The target is tRNA 2-thiouridine synthesizing protein A from Hyphomicrobiales, a small sulfur carrier. The binder, a nanobody, sits against neighboring strands of the target and the loop at its N-terminus.

Target sequence: MSQDDCRSPVPDRVLDCRGLACPLPVLRARKALAGLAAGKTLLVEATDPMAAIDLPHLARQDGHVLLHQERDGPAERPVLRFLIRRGSGAGPA

Starting nanobody: QVQLQESGGGLVQAGGSLRLSCAASGSVSSLYNMTWYRQAPGKQREWVATMDYYGNPHYASSVEGRFTLSRDNAKNTVYLQMNSLKPEDTAVYYCNLLQGLREYWGQGTQVTVSS

Co-folded model of the target and the binder:
């Protein structure tokens, strides 16, 4: 029956930054977002606690849209997830 | 479980205005992450506008300055005010809500802009 609603979202790209330390998650996310067409979505996974500050800031700074963030996994090493929509601003060529 | 119902579409002359509504019902936690898409015949679905996690609107470059998002939390409704409409705005407009990583879609409403 209805285990999920009409449709589960599928990000257009997944970027796995788990185990990477600042500044790598934000640098890789910036590059991945620049490579997406406007309106496409990126799911970023990270374990560095600084990602919770850096990725929302990146989205605002570069004109992207933070759609969702969550914390999951074991309390001693949570996985942070960020769903970001590529904005319509000028990205790198 | 969330249901979305669009309304406000129709036929309008170029330069005219329409206001689309998307009413949300069911287990709605917030109206943030509400997105409008549109799809014209023979084209890919195009992102139009999104309310972000902080409640700020964002627009595709093709509509910025002409379209405005707003919301009425008391009515669980998001609006898309479309001004200075052009024939290229002709499409079926879809309302989308992202709640967590779950995505909900409306049925779509037709907007036709005649020249």
């Amino acid at each position: 029956m209805s285990q999920d609603d009409c449709r589960s979202p599928v990000p257009d790209r997944v970027l796995d930054c788990r185990g990477l330390a600042c500044p790598l998650p934000v640098l890789r996310a910036r590059k991945a977002l620049a490579g997406l067409a406007a309106g496409k979505t990126l799911l970023v996974e990270a374990t560095d606690p600084m990602a919770a500050i850096d990725l929302p800031h990146l989205a605002r700074q570069d004109g992207h849209v933070l759609l969702h963030q969550e914390r999951d996994g074991p309390a001693e090493r949570p996985v942070l997830r960020f769903l970001i929509r590529r904005g319509s601003g000028a990205g790198p060529a | 479980q969330v249901q979305l119902q669009e309304s406000g579409g129709g036929l309008v002359q170029a330069g005219g205005s329409l206001r689309l509504s998307c009413a949300a019902s069911g287990s709605v936690s917030s109206l943030y992450n509400m997105t409008w898409y549109r799809q014209a015949p023979g084209k890919q679905r195009e992102w139009v506008a999104t309310m972000d996690y902080y409640g700020n609107p964002h627009y595709a470059s093709s509509v910025e300055g002409r379209f405005t998002l707003s919301r009425d939390n008391a009515k669980n409704t998001v609006y898309l005010q479309m001004n200075s409409l052009k024939p290229e705005d002709t499409a079926v407009y879809y309302c989308n809500l992202l709640q967590g990583l779950r995505e909900y879609w409306g049925q779509g409403t037709q907007v036709t802009v005649s020249s």

Numbering runs sequentially along each chain, not by an antibody scheme. All structures and outcomes here are computed, and none has been checked by experiment.

At the start, the nanobody's N33 hydrogen-bonds to the backbone of target L67, while its Y37 and T50 hydrogen-bond to target R85. Its CDR3 reaches from the strands to the N-terminal loop.

Problem: Is G55->D with Y104->F a predicted upgrade?

Solution: Yes, an upgrade, and this mutant becomes the current lead. Position 55 in CDR2 makes no steady contact either way. In CDR3, removing the hydroxyl at 104 loses the packing on target D5, while the nanobody's L98 gains target V10. These contacts don't reveal which change helps.

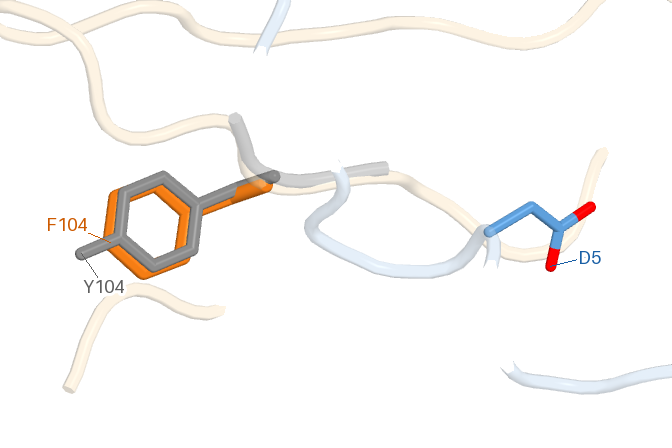
Y104->F near target D5, with the old side chain gray, the new one orange and target residues blue. Dashes in these pictures mark polar contacts in a single prediction; the text follows the consensus of the predictions, so the two can differ.

Problem: For predicted binding, is H58->V with L98->F an upgrade or a downgrade?

Solution: A large downgrade, with no reliable binding pose. In the lead, H58 in CDR2 rests on target V65, and L98 in CDR3 on target V10 and L67. Valine may reach too little, or phenylalanine may crowd its neighbors.

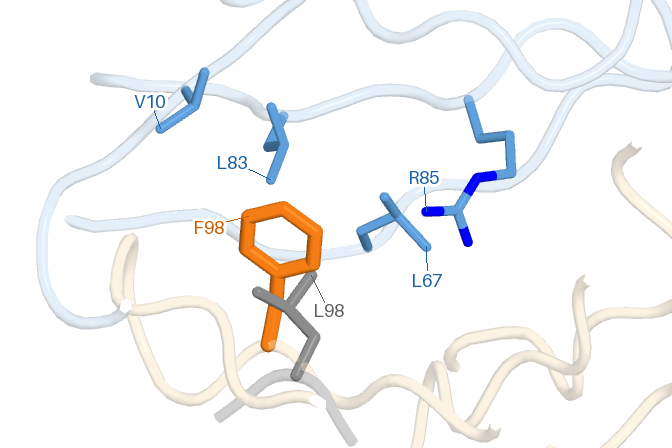
L98->F with target V10, L67, L83 and R85.

Problem: Is predicted binding enhanced by T35->S with L101->Y?

Solution: No, it is sharply diminished, and the placement becomes uncertain. T35 in CDR1 only grazes target R85, whereas L101 in CDR3 lies against target H68 and L83. A long, hydroxyl-tipped ring may fit poorly there, though the methyl lost at 35 could also matter.

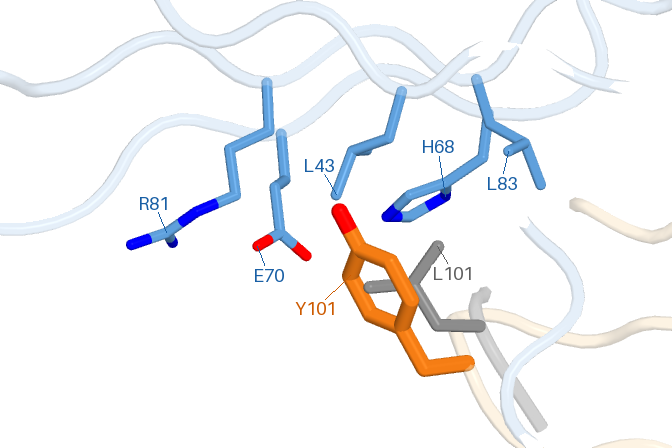
L101->Y overlaid on the lead's pose, near target H68, E70 and L83.

Problem: Is N33->S with L101->I a predicted upgrade?

Solution: No, a steep downgrade, without a convincing pose. Serine may be too short for the hydrogen bond that N33 in CDR1 makes to the target's L67 backbone. Isoleucine stays hydrophobic but branches earlier, which could disturb the fit against target H68 and L83.

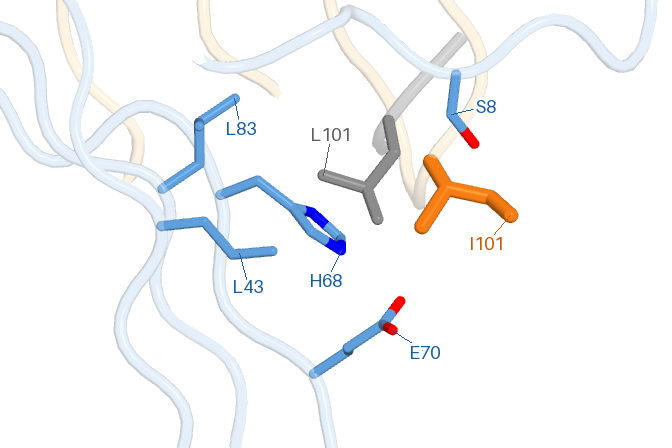
L101->I with target H68, E70 and L83.

Problem: Does D52->L with Y59->R upgrade or downgrade modelled binding?

Solution: It downgrades it heavily, leaving the pose unresolved. Both sit in CDR2, where D52 brushes target V65 and Y59 bonds to target S88 through its backbone. Arginine could in principle keep that bond, so the contacts offer little explanation.

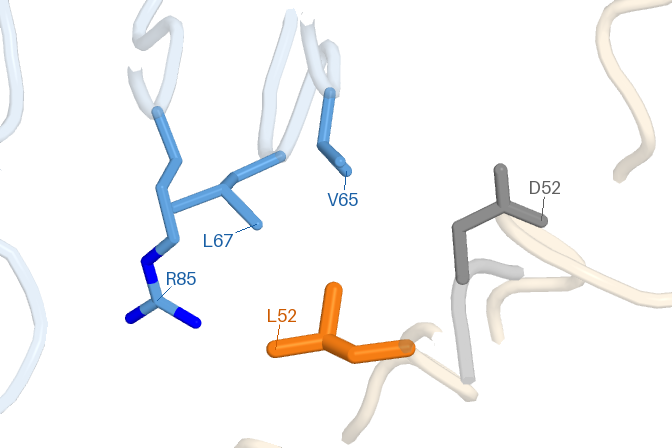
D52->L with target V65, L67 and R85.

Problem: Is predicted binding enhanced by V28->I with H58->F?

Solution: Yes, enhanced, and this becomes the current lead. Position 28 in CDR1 has no steady contact before or after. F58 keeps target V65 and adds H64, plausibly because a broader, nonpolar ring covers that patch better, though neither change is tested alone.

CDR3 also shifts. Its L98 and L101 gain target P9, and R102 gains target C6, while its contacts with target V10 and L101's with target L83 disappear.

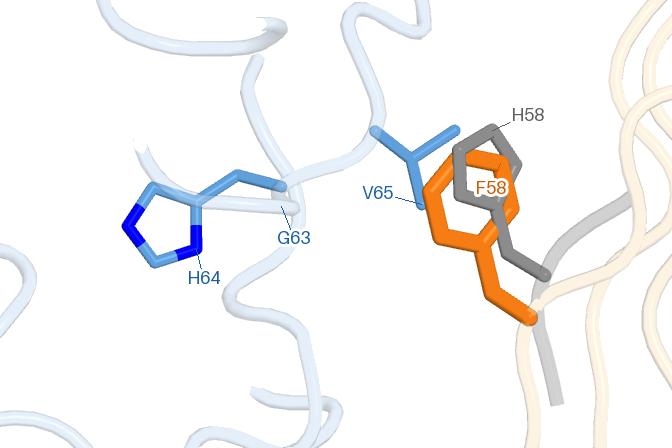
H58->F with target G63, H64 and V65.

Problem: Is T35->L with F104->M a predicted upgrade?

Solution: No, a major downgrade, with no dependable pose. In the current lead, F104 packs on target C6, and flexible methionine may replace that flat ring poorly. Leucine at 35 also adds bulk where threonine just reaches target R85.

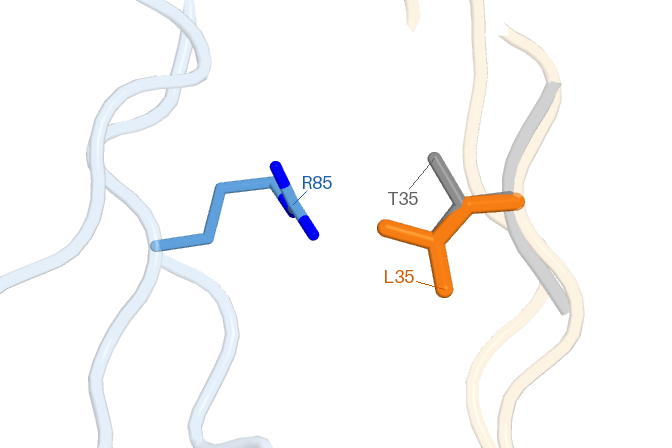
T35->L overlaid on the lead's pose, beside target R85.

Problem: For predicted binding, is T50->W with E103->D an upgrade or a downgrade?

Solution: A severe downgrade, and the nanobody has no clear placement. Tryptophan removes the small CDR2 hydroxyl that bonds to target R85. E103 in CDR3 pairs backbone to backbone with target R7 and packs on P9, which the shorter aspartate might struggle to reach.

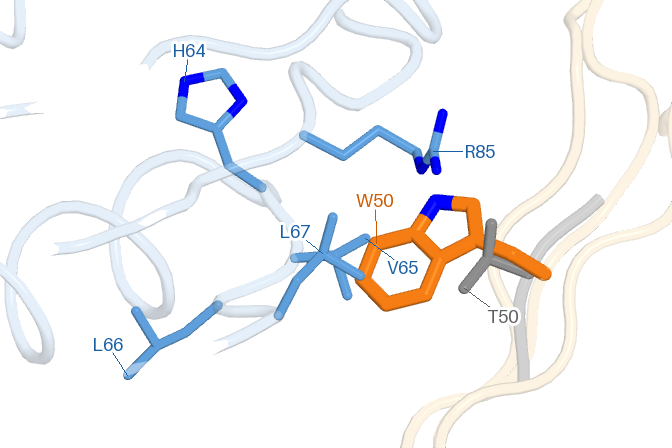
T50->W overlaid on the lead's pose, near target V65, L67 and R85.

Problem: Is modelled binding enhanced by L98->I with L101->H?

Solution: No, it is greatly diminished, with no trustworthy pose. Both leucines touch target P9, with 98 also on target L67 and 101 on target H68. Reshaping one and making the other polar probably disrupts this shared hydrophobic patch.

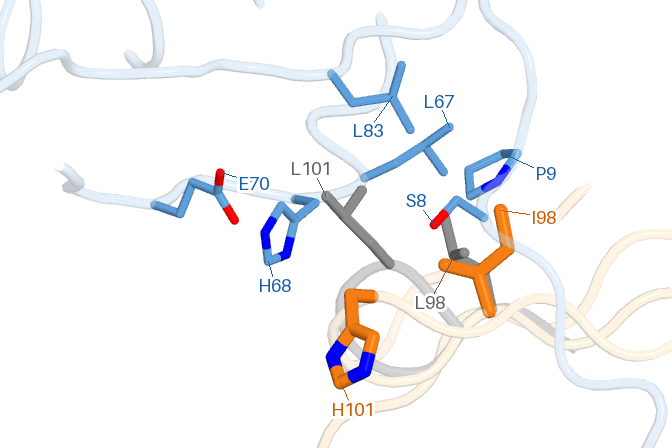
L98->I and L101->H overlaid on the lead's pose, near target P9, L67 and H68.

Problem: Is D52->M with E103->W a predicted upgrade?

Solution: No, a large downgrade, and no pose stands out. Both changes trade an acid for a larger hydrophobic group. D52 hardly meets target V65, but a bulky ring at 103 could pry apart the backbone pairing with target R7.

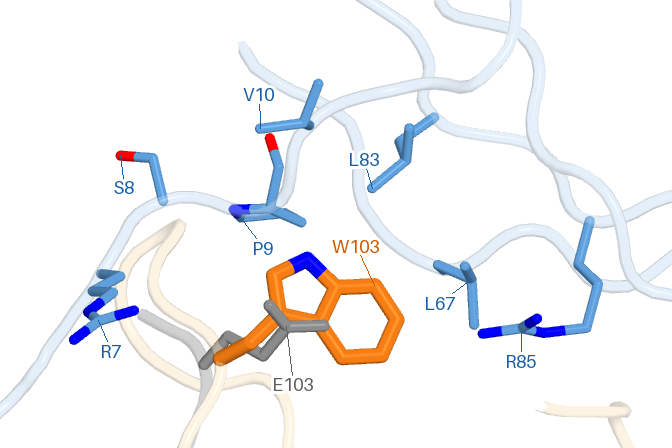
E103->W overlaid on the lead's pose, near target R7, P9 and V10.

Problem: Does F58->H with F104->Y upgrade or downgrade predicted binding?

Solution: It downgrades it. Both positions return to their starting residues: H58 keeps target V65 but loses H64, and Y104 has no steady contact where phenylalanine met target C6. The less polar rings are favored as a pair, though their shares can't be separated.

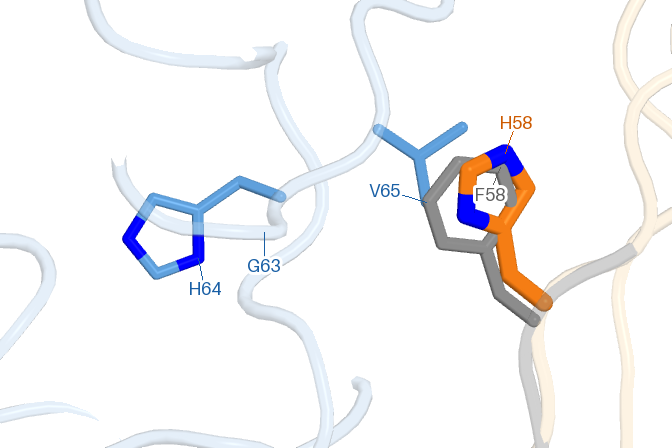
F58->H with target G63, H64 and V65.

Problem: Is predicted binding enhanced by T35->R with F58->Y?

Solution: No, it is strongly diminished, and the pose is in doubt. Arginine puts a long, positive side chain near target R85, inviting repulsion. Tyrosine adds a hydroxyl to the ring lying on target H64 and V65, and its own effect is unknown.

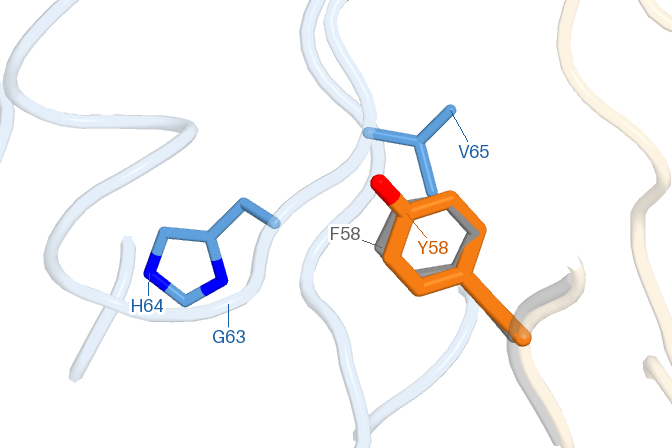
F58->Y overlaid on the lead's pose, near target G63, H64 and V65.

Problem: Is F58->V with L98->I a predicted upgrade?

Solution: No, a steep downgrade. V58 holds target V65 but not H64, and I98 loses target P9 and only skims L67 and R85. The nanobody's T50 and D52 now pack on target V65, evidently without making up the loss. Hydrophobicity alone seems insufficient without the reach and shape.

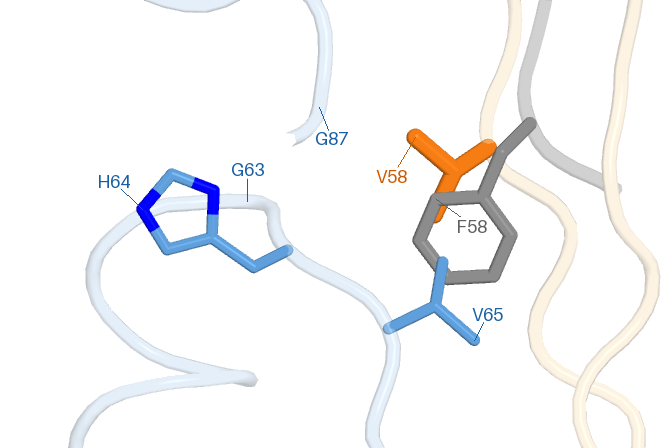
F58->V with target G63, H64, V65 and G87.

Problem: For modelled binding, is T35->G with L98->S an upgrade or a downgrade?

Solution: A major downgrade, with no settled pose. Small, polar serine likely leaves a gap where leucine covered target P9 and L67. Glycine removes the side chain near target R85 and may loosen the nanobody's own strand.

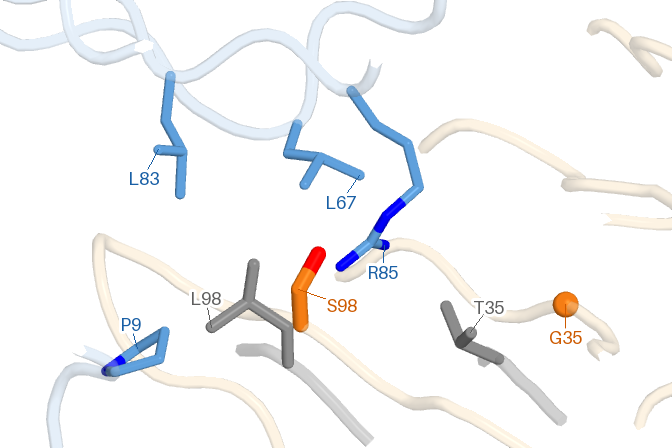
T35->G and L98->S with target P9, L67, L83 and R85.

Problem: Is predicted binding enhanced by R102->I with F104->L?

Solution: No, it falls sharply, and the placement is unreliable. Both original CDR3 residues pack on target C6. Their replacements lack the long arm and the flat ring, which may weaken the hold on the N-terminal loop.

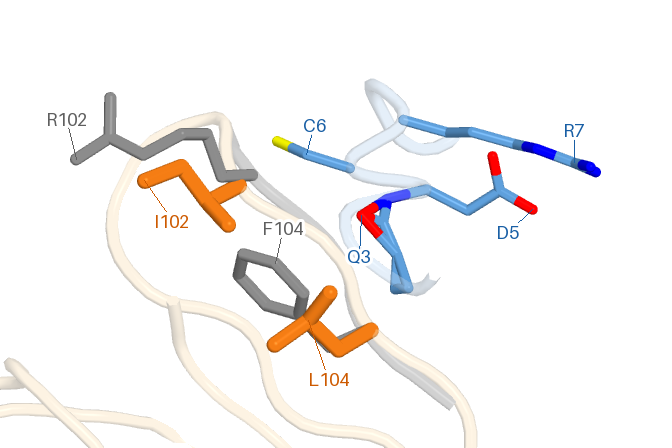
R102->I and F104->L overlaid on the lead's pose, near target D5, C6 and R7.

Problem: Is G100->I with F104->L a predicted upgrade?

Solution: No, a severe downgrade, without a credible pose. G100 makes only a glancing contact with target H68, but its flexibility may let CDR3 turn in a way isoleucine resists. Losing the ring on target C6 could equally be responsible.

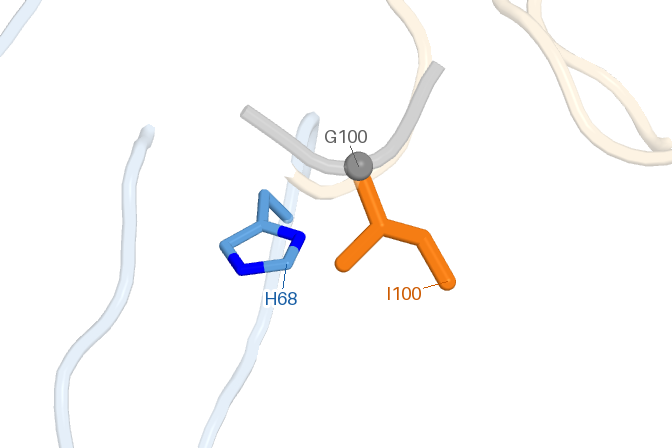
G100->I overlaid on the lead's pose, beside target H68.

The best design overall carries V28->I, G55->D, H58->F and Y104->F. Its predicted binding is far better than that of the starting nanobody, and its modelled interface is moderately confident.

Final nanobody: QVQLQESGGGLVQAGGSLRLSCAASGSISSLYNMTWYRQAPGKQREWVATMDYYDNPFYASSVEGRFTLSRDNAKNTVYLQMNSLKPEDTAVYYCNLLQGLREFWGQGTQVTVSS

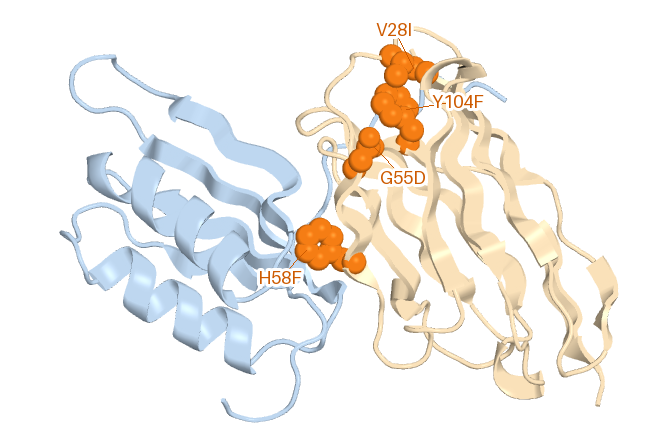
The final complex, with the target pale blue, the nanobody pale orange and side chains that differ from the start as orange spheres.

So what does this target want? The predictions favor nonpolar packing of a particular shape: phenylalanine at nanobody position 58 over target H64 and V65, leucines at 98 and 101 against target P9, L67 and H68, and R102 and F104 on target C6. The framework's W47 adds a broad ring against target A38, G39 and R85.

Around these, the favored design keeps its polar anchors. The nanobody's N33 bonds to the target's L67 backbone, Y37 and T50 to target R85, the backbones of Y59 and S61 to target S88, and the backbone of E103 to target R7.

The predictions disfavor mutants that replace either CDR3 leucine, give up phenylalanine at 58 or 104, or put bulk or positive charge near target R85. Even lightly touching T35, D52 and G100 are never replaced with a gain. Because every change comes with a partner, these preferences describe combinations more firmly than single residues.